Designing a minibinder against the toxin RelE

This site on the bacterial addiction module toxin RelE poses a problem of mixed chemistry. Arginines and lysines crowd its strands and loops, right beside an exposed patch of leucine, isoleucine and valine. A binder has to accommodate both, and any charged group it takes out of water needs a partner in return. Every structure and every effect on binding here is a computational prediction, not an experimental measurement.

The target sequence is: MYRIVLSKEASKYYRKADKATQKRLDNALDRLSSNPFDTQHYDIKRLHEPLKGLWRFRVGKLRVIYRVEKKVMQVQIVTICSRGEAY

The starting minibinder, 69 residues long, is: MKLEDLQSVEIGENKVILYLKDNGKDITVEVPFKGKKEDEDGEVNVAFTYKGVEFLAVAFKDIKKVVEL

Computed backbone of the complex, before any changes:
Amino acid sequence: MYRIVLSKEASKYYRKADKATQKRLDNALDRLSSNPFDTQHYDIKRLHEPLKGLWRFRVGKLRVIYRVEKKVMQVQIVTICSRGEAY
Amino acid sequence: MKLEDLQSVEIGENKVILYLKDNGKDITVEVPFKGKKEDEDGEVNVAFTYKGVEFLAVAFKDIKKVVEL
Repeated sequence: MYRIVLSKEASKYYRKADKATQKRLDNALDRLSSNPFDTQHYDIKRLHEPLKGLWRFRVGKLRVIYRVEKKVMQVQIVTICSRGEAY
Repeated sequence: MKLEDLQSVEIGENKVILYLKDNGKDITVEVPFKGKKEDEDGEVNVAFTYKGVEFLAVAFKDIKKVVEL
């Protein structure tokens, strides 16, 4: 299983999120811990860049952007954002 | 360094143009782009380097965000 590490920005997002969003994030991060490359069962996509090996996991309105350090079995969460936050 | 909120994004023919603020000053960053910067929902995720620091710009619908990597 991969260890989840949150960036400063991702940690701040998590702490400020409401309980329902935190619960959805907990579930999403557990899925990444189990398999951060499961593009077949989840809306996971490698962001196509020469730049950084970034991935995106979409869960409903949530987007989790991360890197994987396979040598140390680590998923590094870069940022978390949510679509459609305002009414 | 204080790279502020992403103001707007332009999708050019072979580049993405990011309009940002650096300590209140308007700046422009152009990032080479081949085809697939925008997914089917119009989401744009662009990594770039500015003054030796790496960032990620995220733009879709009502969200415009830049974060340090």

The binder sets Asp39, Glu40, Asp41 and Glu43 against RelE's Arg56, Arg58 and Arg63, while its later strands cover the nonpolar patch and reach RelE's Thr79 and Ile80. Each mutant is built on the reference, meaning the best design so far, and judged against it. All swaps are in the binder.

The first mutant is K37F/E40D/E54H. Lys37, Glu40 and Glu54 form salt bridges with RelE's Glu49, Arg58 and Lys52, respectively. The swaps are expected to reduce affinity. The mutant cannot be placed reliably on the target, but removing two charges and shortening a third side chain plausibly costs ion pairs.

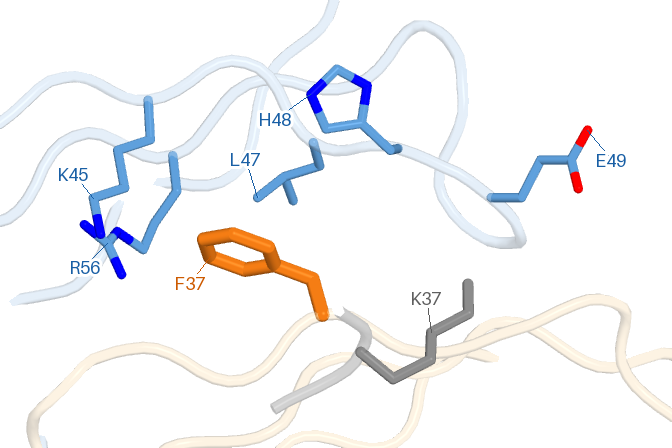
K37F beside RelE's Leu47, His48 and Glu49, with the old side chain gray, the new one orange and target residues blue. In every panel, a dashed line is a polar contact in that particular model; the text goes by what most predictions agree on, which may be fewer bonds.

D39A/E40G/D62E alters Asp39, which pairs with RelE's Arg56 and Arg58, Glu40, which shares that Arg58, and Asp62, which hydrogen bonds to the backbone of RelE's Glu85. Affinity is expected to fall. No dependable arrangement emerges, though I suspect the arginines miss their carboxylates.

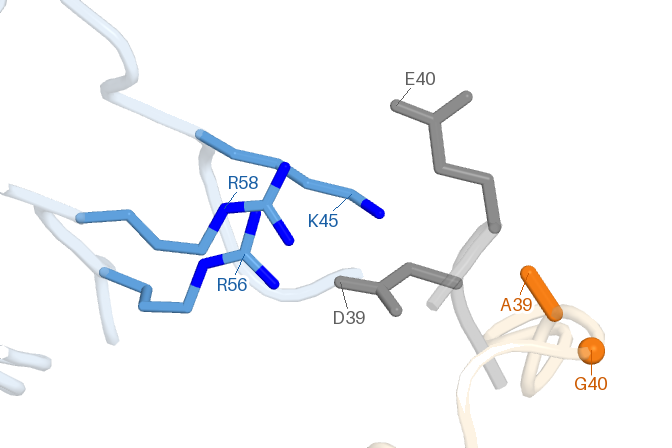
D39A and E40G, overlaid on the reference pose, near RelE's Lys45, Arg56 and Arg58.

In K37Y/E43D/K61G, the outgoing Lys37 pairs with RelE's Glu49, Glu43 bridges RelE's Arg56 and Arg63, and Lys61 lies against RelE's Arg83, a like charge. This combination is expected to enhance affinity greatly, and it becomes the reference. Tyr37 rests on RelE's Leu47 and His48, Asp43 pairs with RelE's Arg63 and Arg83, and Gly61 only brushes the target. New backbone hydrogen bonds link binder Asp41 to RelE's Arg83, and binder Phe60 and Asp62 to RelE's Gly84. Meanwhile binder Glu54 leaves RelE's Lys52, and binder Leu56 loosens from RelE's Leu54. Relieving the repulsion probably lets the target's Arg83 loop settle against the binder, but the three swaps cannot be credited separately.

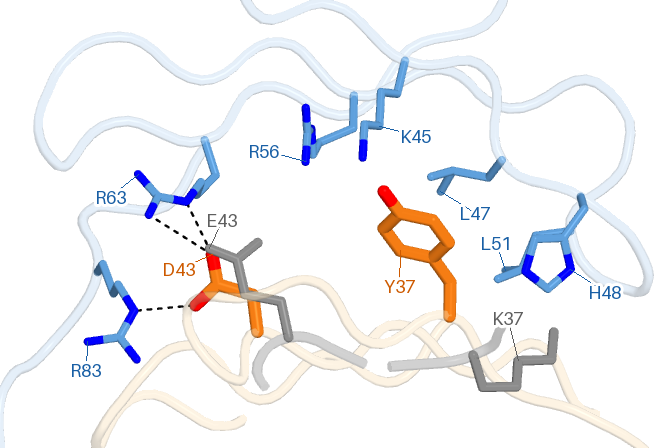
E43D and K37Y among RelE's Leu47, His48, Arg56, Arg63 and Arg83.

G35W/G61Y/K65W puts aromatics at three positions. Gly35 grazes RelE's Pro50, and Gly61 its Arg83 and Gly84. Lys65 lies along RelE's Glu9 and Cys81, pairs with that glutamate, and hydrogen bonds to RelE's Thr79 and the backbone of its Ile80. A large reduction in affinity is expected, and the model finds no convincing complex. Tryptophan cannot reproduce the lysine's polar network, and the glycine positions may lack room for rings.

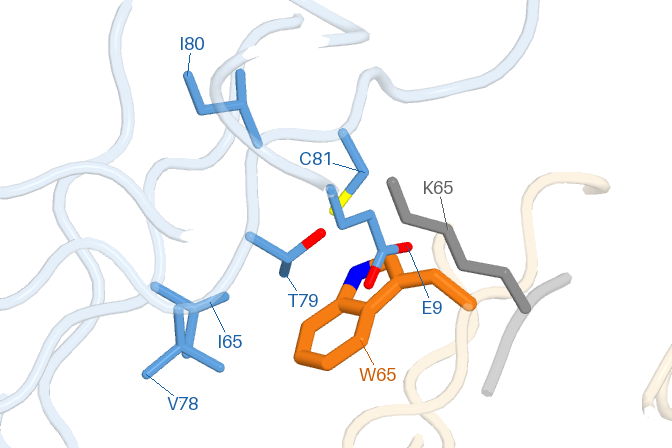
K65W beside RelE's Glu9, Thr79, Ile80 and Cys81.

Y37E/A47L/G61L replaces Tyr37, on RelE's Leu47 and His48, Ala47, on its Leu51, and Gly61, near its Arg83. This is expected to reduce affinity sharply. With the binding geometry unresolved, a lost aromatic surface and crowding by the new leucines are both possible causes.

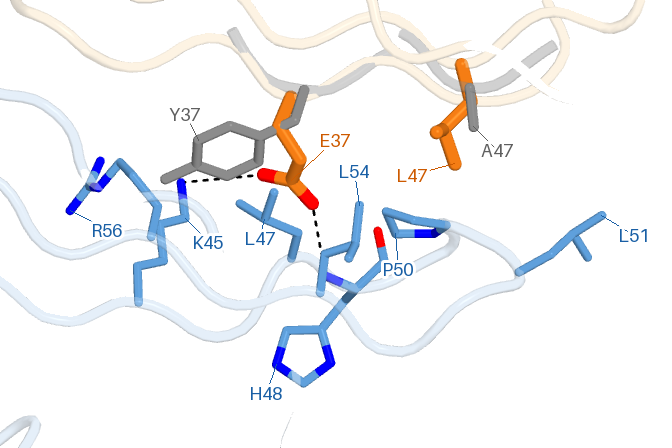
Y37E and A47L near RelE's Leu47, His48 and Leu51.

S8Y/Y37K/G42F changes the same tyrosine, along with Ser8, which has no lasting target contact, and Gly42, which skims RelE's Arg83. Expected affinity drops steeply, and the binder has no settled position. A phenylalanine amid the binder's acidic residues might disturb their approach to the arginines.

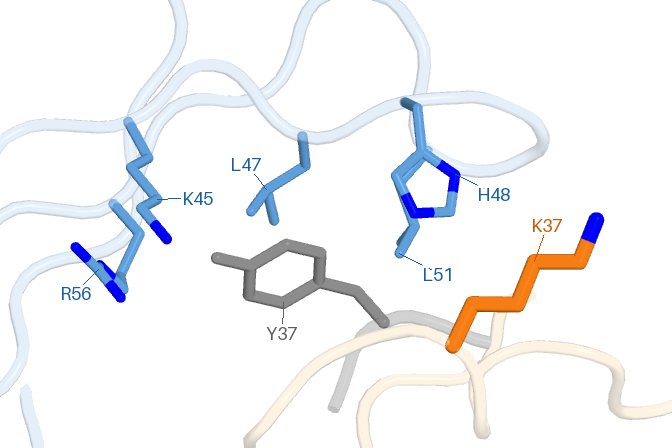
Y37K, overlaid on the reference pose, near RelE's Lys45, Leu47, His48 and Arg56.

F60W/I63T/K65N involves Phe60, which lies against RelE's Arg63, Cys81 and Arg83, Ile63, which touches RelE's Gly84, and Lys65 with its polar network. The mutant is expected to reduce affinity. Trp60 keeps the old contacts and adds RelE's Ile65, while Thr63 meets RelE's Cys81 and hydrogen bonds to the backbone of its Ser82 and Gly84. Binder Glu40 gains RelE's Lys45, and binder Leu69 loses RelE's Leu54. The short, neutral Asn65 hardly reaches the target, a loss that probably outweighs the gains.

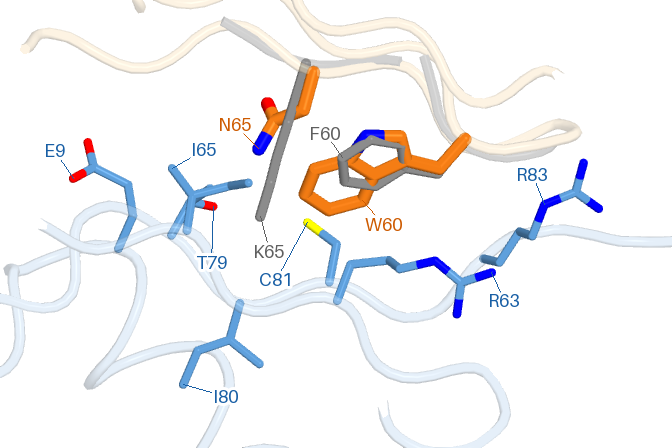
F60W and K65N with RelE's Glu9, Arg63, Ile65, Thr79 and Cys81.

In K36H/D43Q/V67A, the original Lys36 grazes RelE's His48, Asp43 bridges its Arg63 and Arg83, and Val67 covers its Glu9 and Thr79. Affinity is expected to be much reduced. There is no trustworthy complex to inspect, but neutralizing a partner of two arginines and trimming the valine could both contribute.

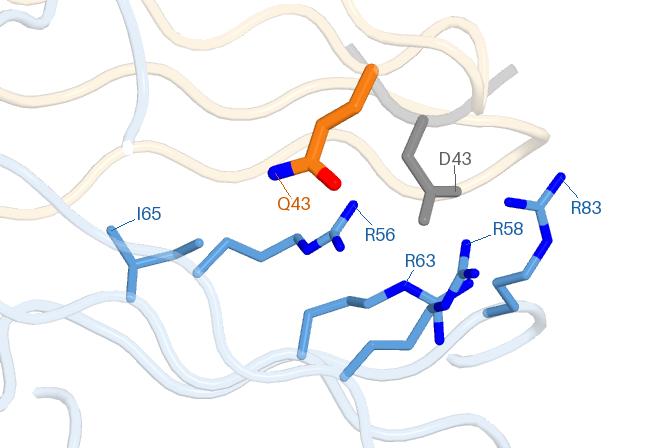
D43Q among RelE's Arg56, Arg58, Arg63 and Arg83.

N45G/F60R/K65R removes Asn45 from RelE's Leu47 and Leu51, and puts arginines in place of Phe60 and Lys65, both of which touch RelE's Cys81. The expected reduction in affinity is large, with no clear docking. Arg60 would bring positive charge to RelE's Arg63 and Arg83, so the conservative K65R need not be the culprit.

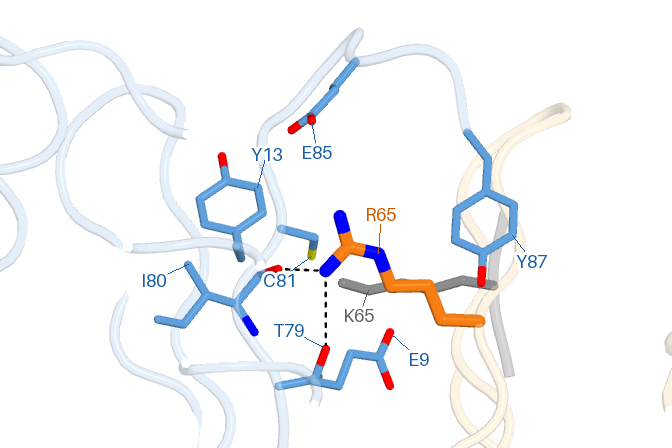
K65R near RelE's Glu9, Thr79, Ile80 and Cys81.

Y37K/V58I/I63S exchanges Tyr37, on RelE's Leu47 and His48, Val58, just reaching its Cys81, and Ile63, on its Gly84. These swaps are expected to reduce affinity. Ile58 sits more firmly on the cysteine, but Lys37 and Ser63 hold no steady contact. Binder Asp39 and Glu40 give up their arginines and, with Asp41, pair with RelE's Lys45. Perhaps the tyrosine helps keep this acidic stretch in register.

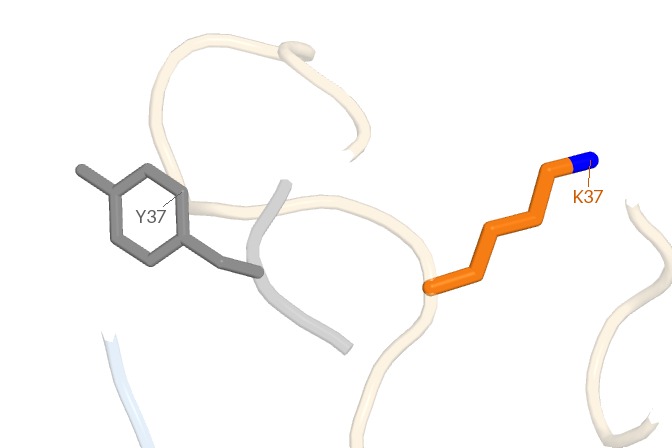
Y37K, with the old binder overlaid on the new pose and no target residue close enough to draw.

G61H/D62T/L69M changes Gly61, beside RelE's Arg83, Asp62, which lies along RelE's Gly84 to Ala86 and hydrogen bonds to the backbone there, and Leu69, on RelE's Leu54. A severe loss of affinity is expected. The placement is uncertain, but altering adjacent loop residues may spoil the match between the backbones.

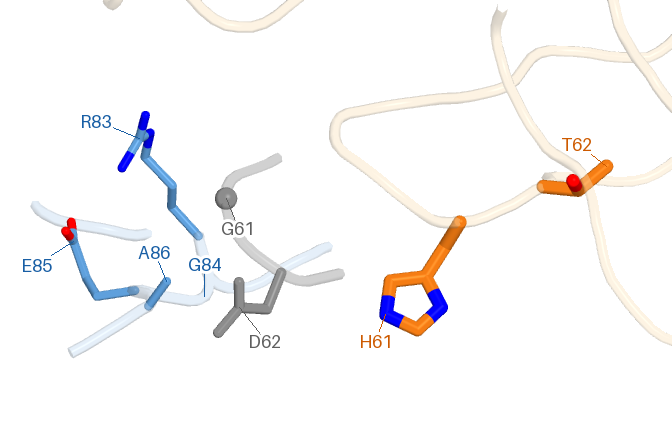
D62T and G61H, overlaid on the reference pose, beside RelE's Arg83 to Ala86.

L56I/D62N/K65M alters that same Asp62, the Lys65 paired with RelE's Glu9, and Leu56, which sits loosely over RelE's Leu51, Leu54, Ile65, Val78 and Thr79. It is expected to reduce affinity greatly, and yields no reliable binding mode. Side-chain sizes change little, which points toward the lost charges or the different branching of isoleucine.

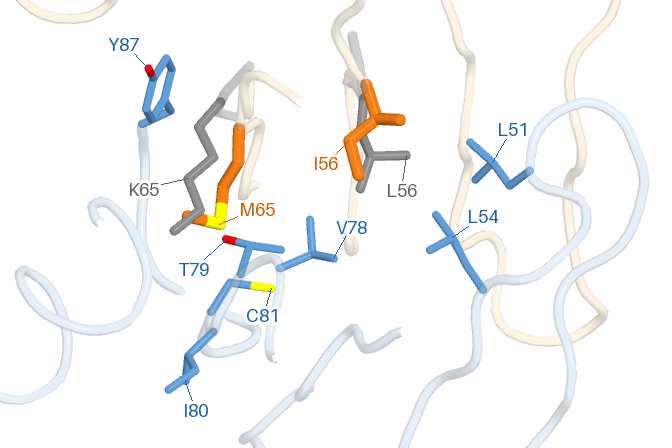
K65M and L56I near RelE's Leu51, Leu54, Thr79 and Ile80.

D39A/E40K/A47M replaces Asp39 and Glu40, both partners of RelE's Arg58, and Ala47, against RelE's Leu51. Much lower affinity is expected. Although the complex is poorly defined, a lysine facing arginines should be repelled, and methionine may be too long for the alanine's place.

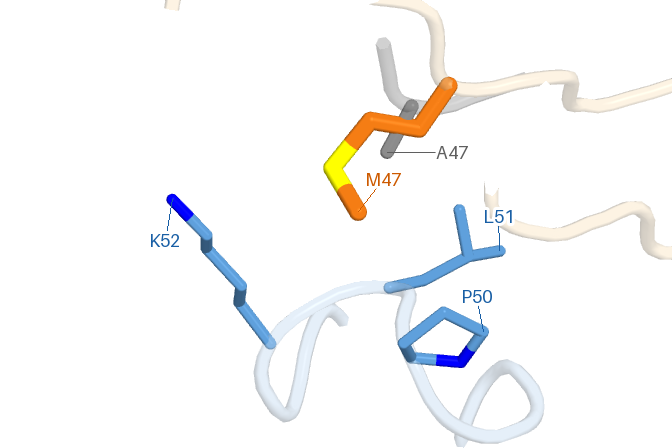
A47M beside RelE's Pro50, Leu51 and Lys52.

D39W/A47L/L69Y enlarges Asp39, paired with RelE's Arg56 and Arg58, along with Ala47 and Leu69, which touch RelE's Leu51 and Leu54. This is expected to reduce affinity strongly, and no credible fit appears. Extra nonpolar bulk seems a poor trade for the aspartate's salt bridges.

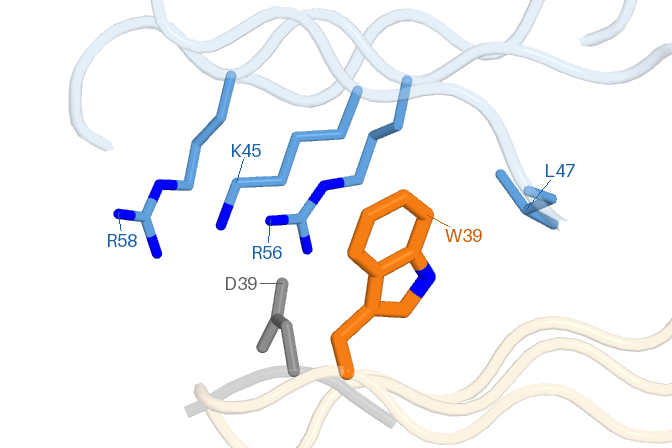
D39W near RelE's Lys45, Leu47, Arg56 and Arg58.

Y37K/D43N/K65Q takes the ring off RelE's Leu47 and makes amides of Asp43 and Lys65, the partners of RelE's Arg63 and Glu9. Expected affinity falls a long way, leaving the orientation undetermined. Amides can hydrogen bond but cannot form salt bridges, which may compound the loss of the tyrosine.

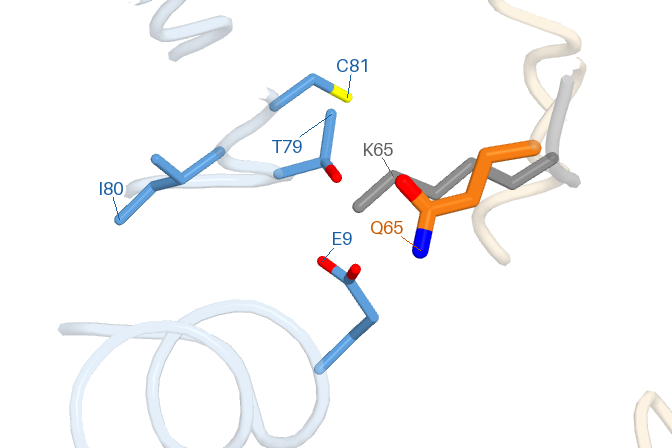
K65Q, overlaid on the reference pose, with RelE's Glu9, Thr79, Ile80 and Cys81.

E40M/L56Y/L69A changes Glu40, paired with RelE's Arg58, Leu56, over the nonpolar patch, and Leu69, on RelE's Leu54. The result is a large expected reduction in affinity. Without a dependable structure, I cannot distinguish among lost charge, crowding by tyrosine and a gap left by alanine.

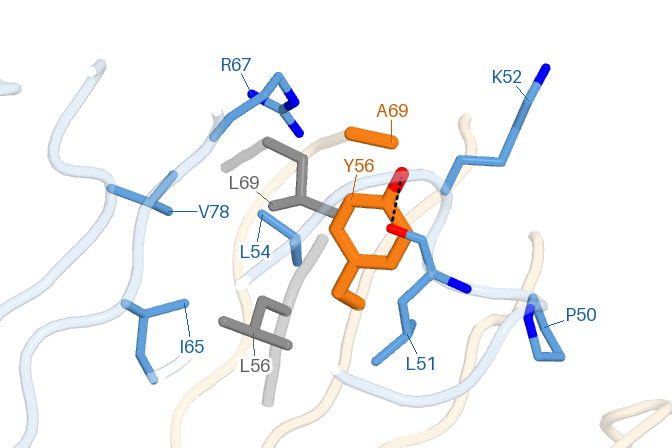
L56Y and L69A near RelE's Leu51, Leu54, Ile65 and Val78.

In K34D/N45L/F60I, the outgoing Lys34 has no stable target contact, Asn45 touches RelE's Leu47 and Leu51, and Phe60 meets its Arg63, Cys81 and Arg83. The mutant is expected to enhance affinity and becomes the reference. Leu45 reaches RelE's Ile65, Ile60 retains the phenylalanine's packing partners, and Asp34 remains unengaged. Binder Tyr37 shifts from RelE's His48 toward its Lys45 and hydrogen bonds to its Arg56, while binder residues 60 and 62 lose their hydrogen bonds to the target backbone. Leucine plausibly suits the nonpolar patch better than an amide does, and Asp34 may add distant attraction to this basic site, but neither effect is isolated.

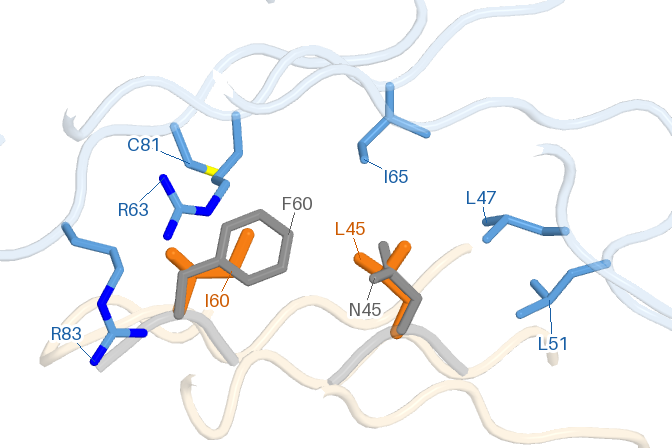
F60I and N45L with RelE's Leu47, Arg63, Ile65, Cys81 and Arg83.

D39E/I60L/I63Q alters Asp39, bridging RelE's Arg56 and Arg58, Ile60, against its Arg63, Cys81 and Arg83, and Ile63, lightly touching its Ser82 and Tyr87. Reduced affinity is expected. Yet Glu39 keeps the bridges, Leu60 adds RelE's Ser82, Gln63 meets RelE's Glu85, and binder Asp41 and Asp43 engage RelE's Arg83 further. The hydrogen bond of binder Tyr37 moves from RelE's Arg56 to its Lys45. These contacts do not readily explain the result.

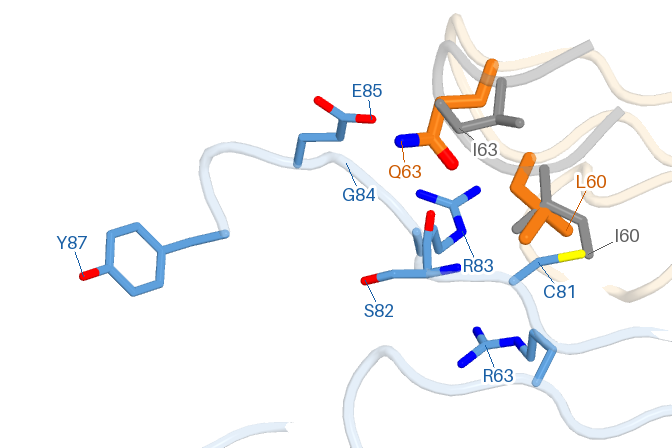
I60L and I63Q near RelE's Arg63, Cys81, Ser82, Arg83 and Glu85.

Q7L/K51E/F55Y changes three binder residues with no persistent target contact. Affinity is expected to stay about the same, and the reference stands. The new side chains also fail to engage RelE, which probably explains why even a charge reversal matters little here.

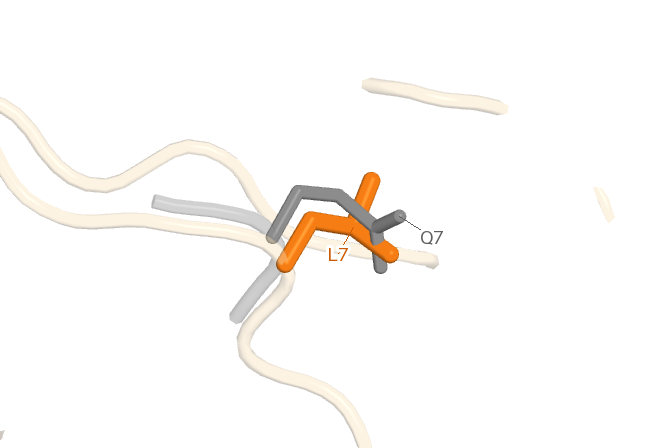
Q7L, with no target residue near enough to draw.

The best design overall carries K37Y/E43D/K61G and K34D/N45L/F60I. Its interface is modelled with confidence, and its predicted affinity is far above that of the start.

Its sequence is: MKLEDLQSVEIGENKVILYLKDNGKDITVEVPFDGKYEDEDGDVLVAFTYKGVEFLAVAIGDIKKVVEL

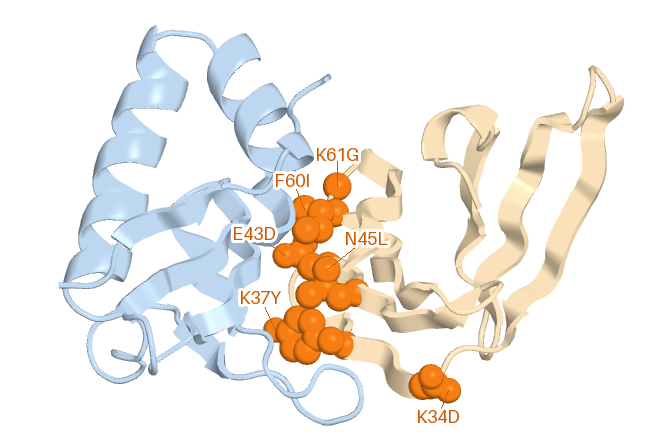
The whole final complex, with RelE pale blue, the binder pale orange and side chains that differ from the start as orange spheres.

The predictions favor a binder that answers RelE's Arg56, Arg58, Arg63 and Arg83 with carboxylates, here Asp39, Glu40, Asp41 and Asp43. Beside them, binder Tyr37 offers a ring to RelE's Leu47 and Leu51 and a hydrogen bond to its Arg56. Medium-sized aliphatic side chains supply the packing: Leu45 on RelE's Ile65, Ile60 on its Cys81 and neighboring arginines, Val67 on its Glu9 and Thr79, and Leu69 on its Leu54. Binder position 65 appears to want lysine, whose reach and charged amine serve RelE's Glu9, Thr79 and Ile80 backbone together.

The models disfavor mutants that strip charge from the acidic stretch, replace the binder's Lys65 or Tyr37, or add bulk at its Ala47 and Gly61, and they suggest keeping positive charge away from RelE's Arg83. Because the swaps always come in groups, these preferences are inferred from recurring patterns rather than established one residue at a time.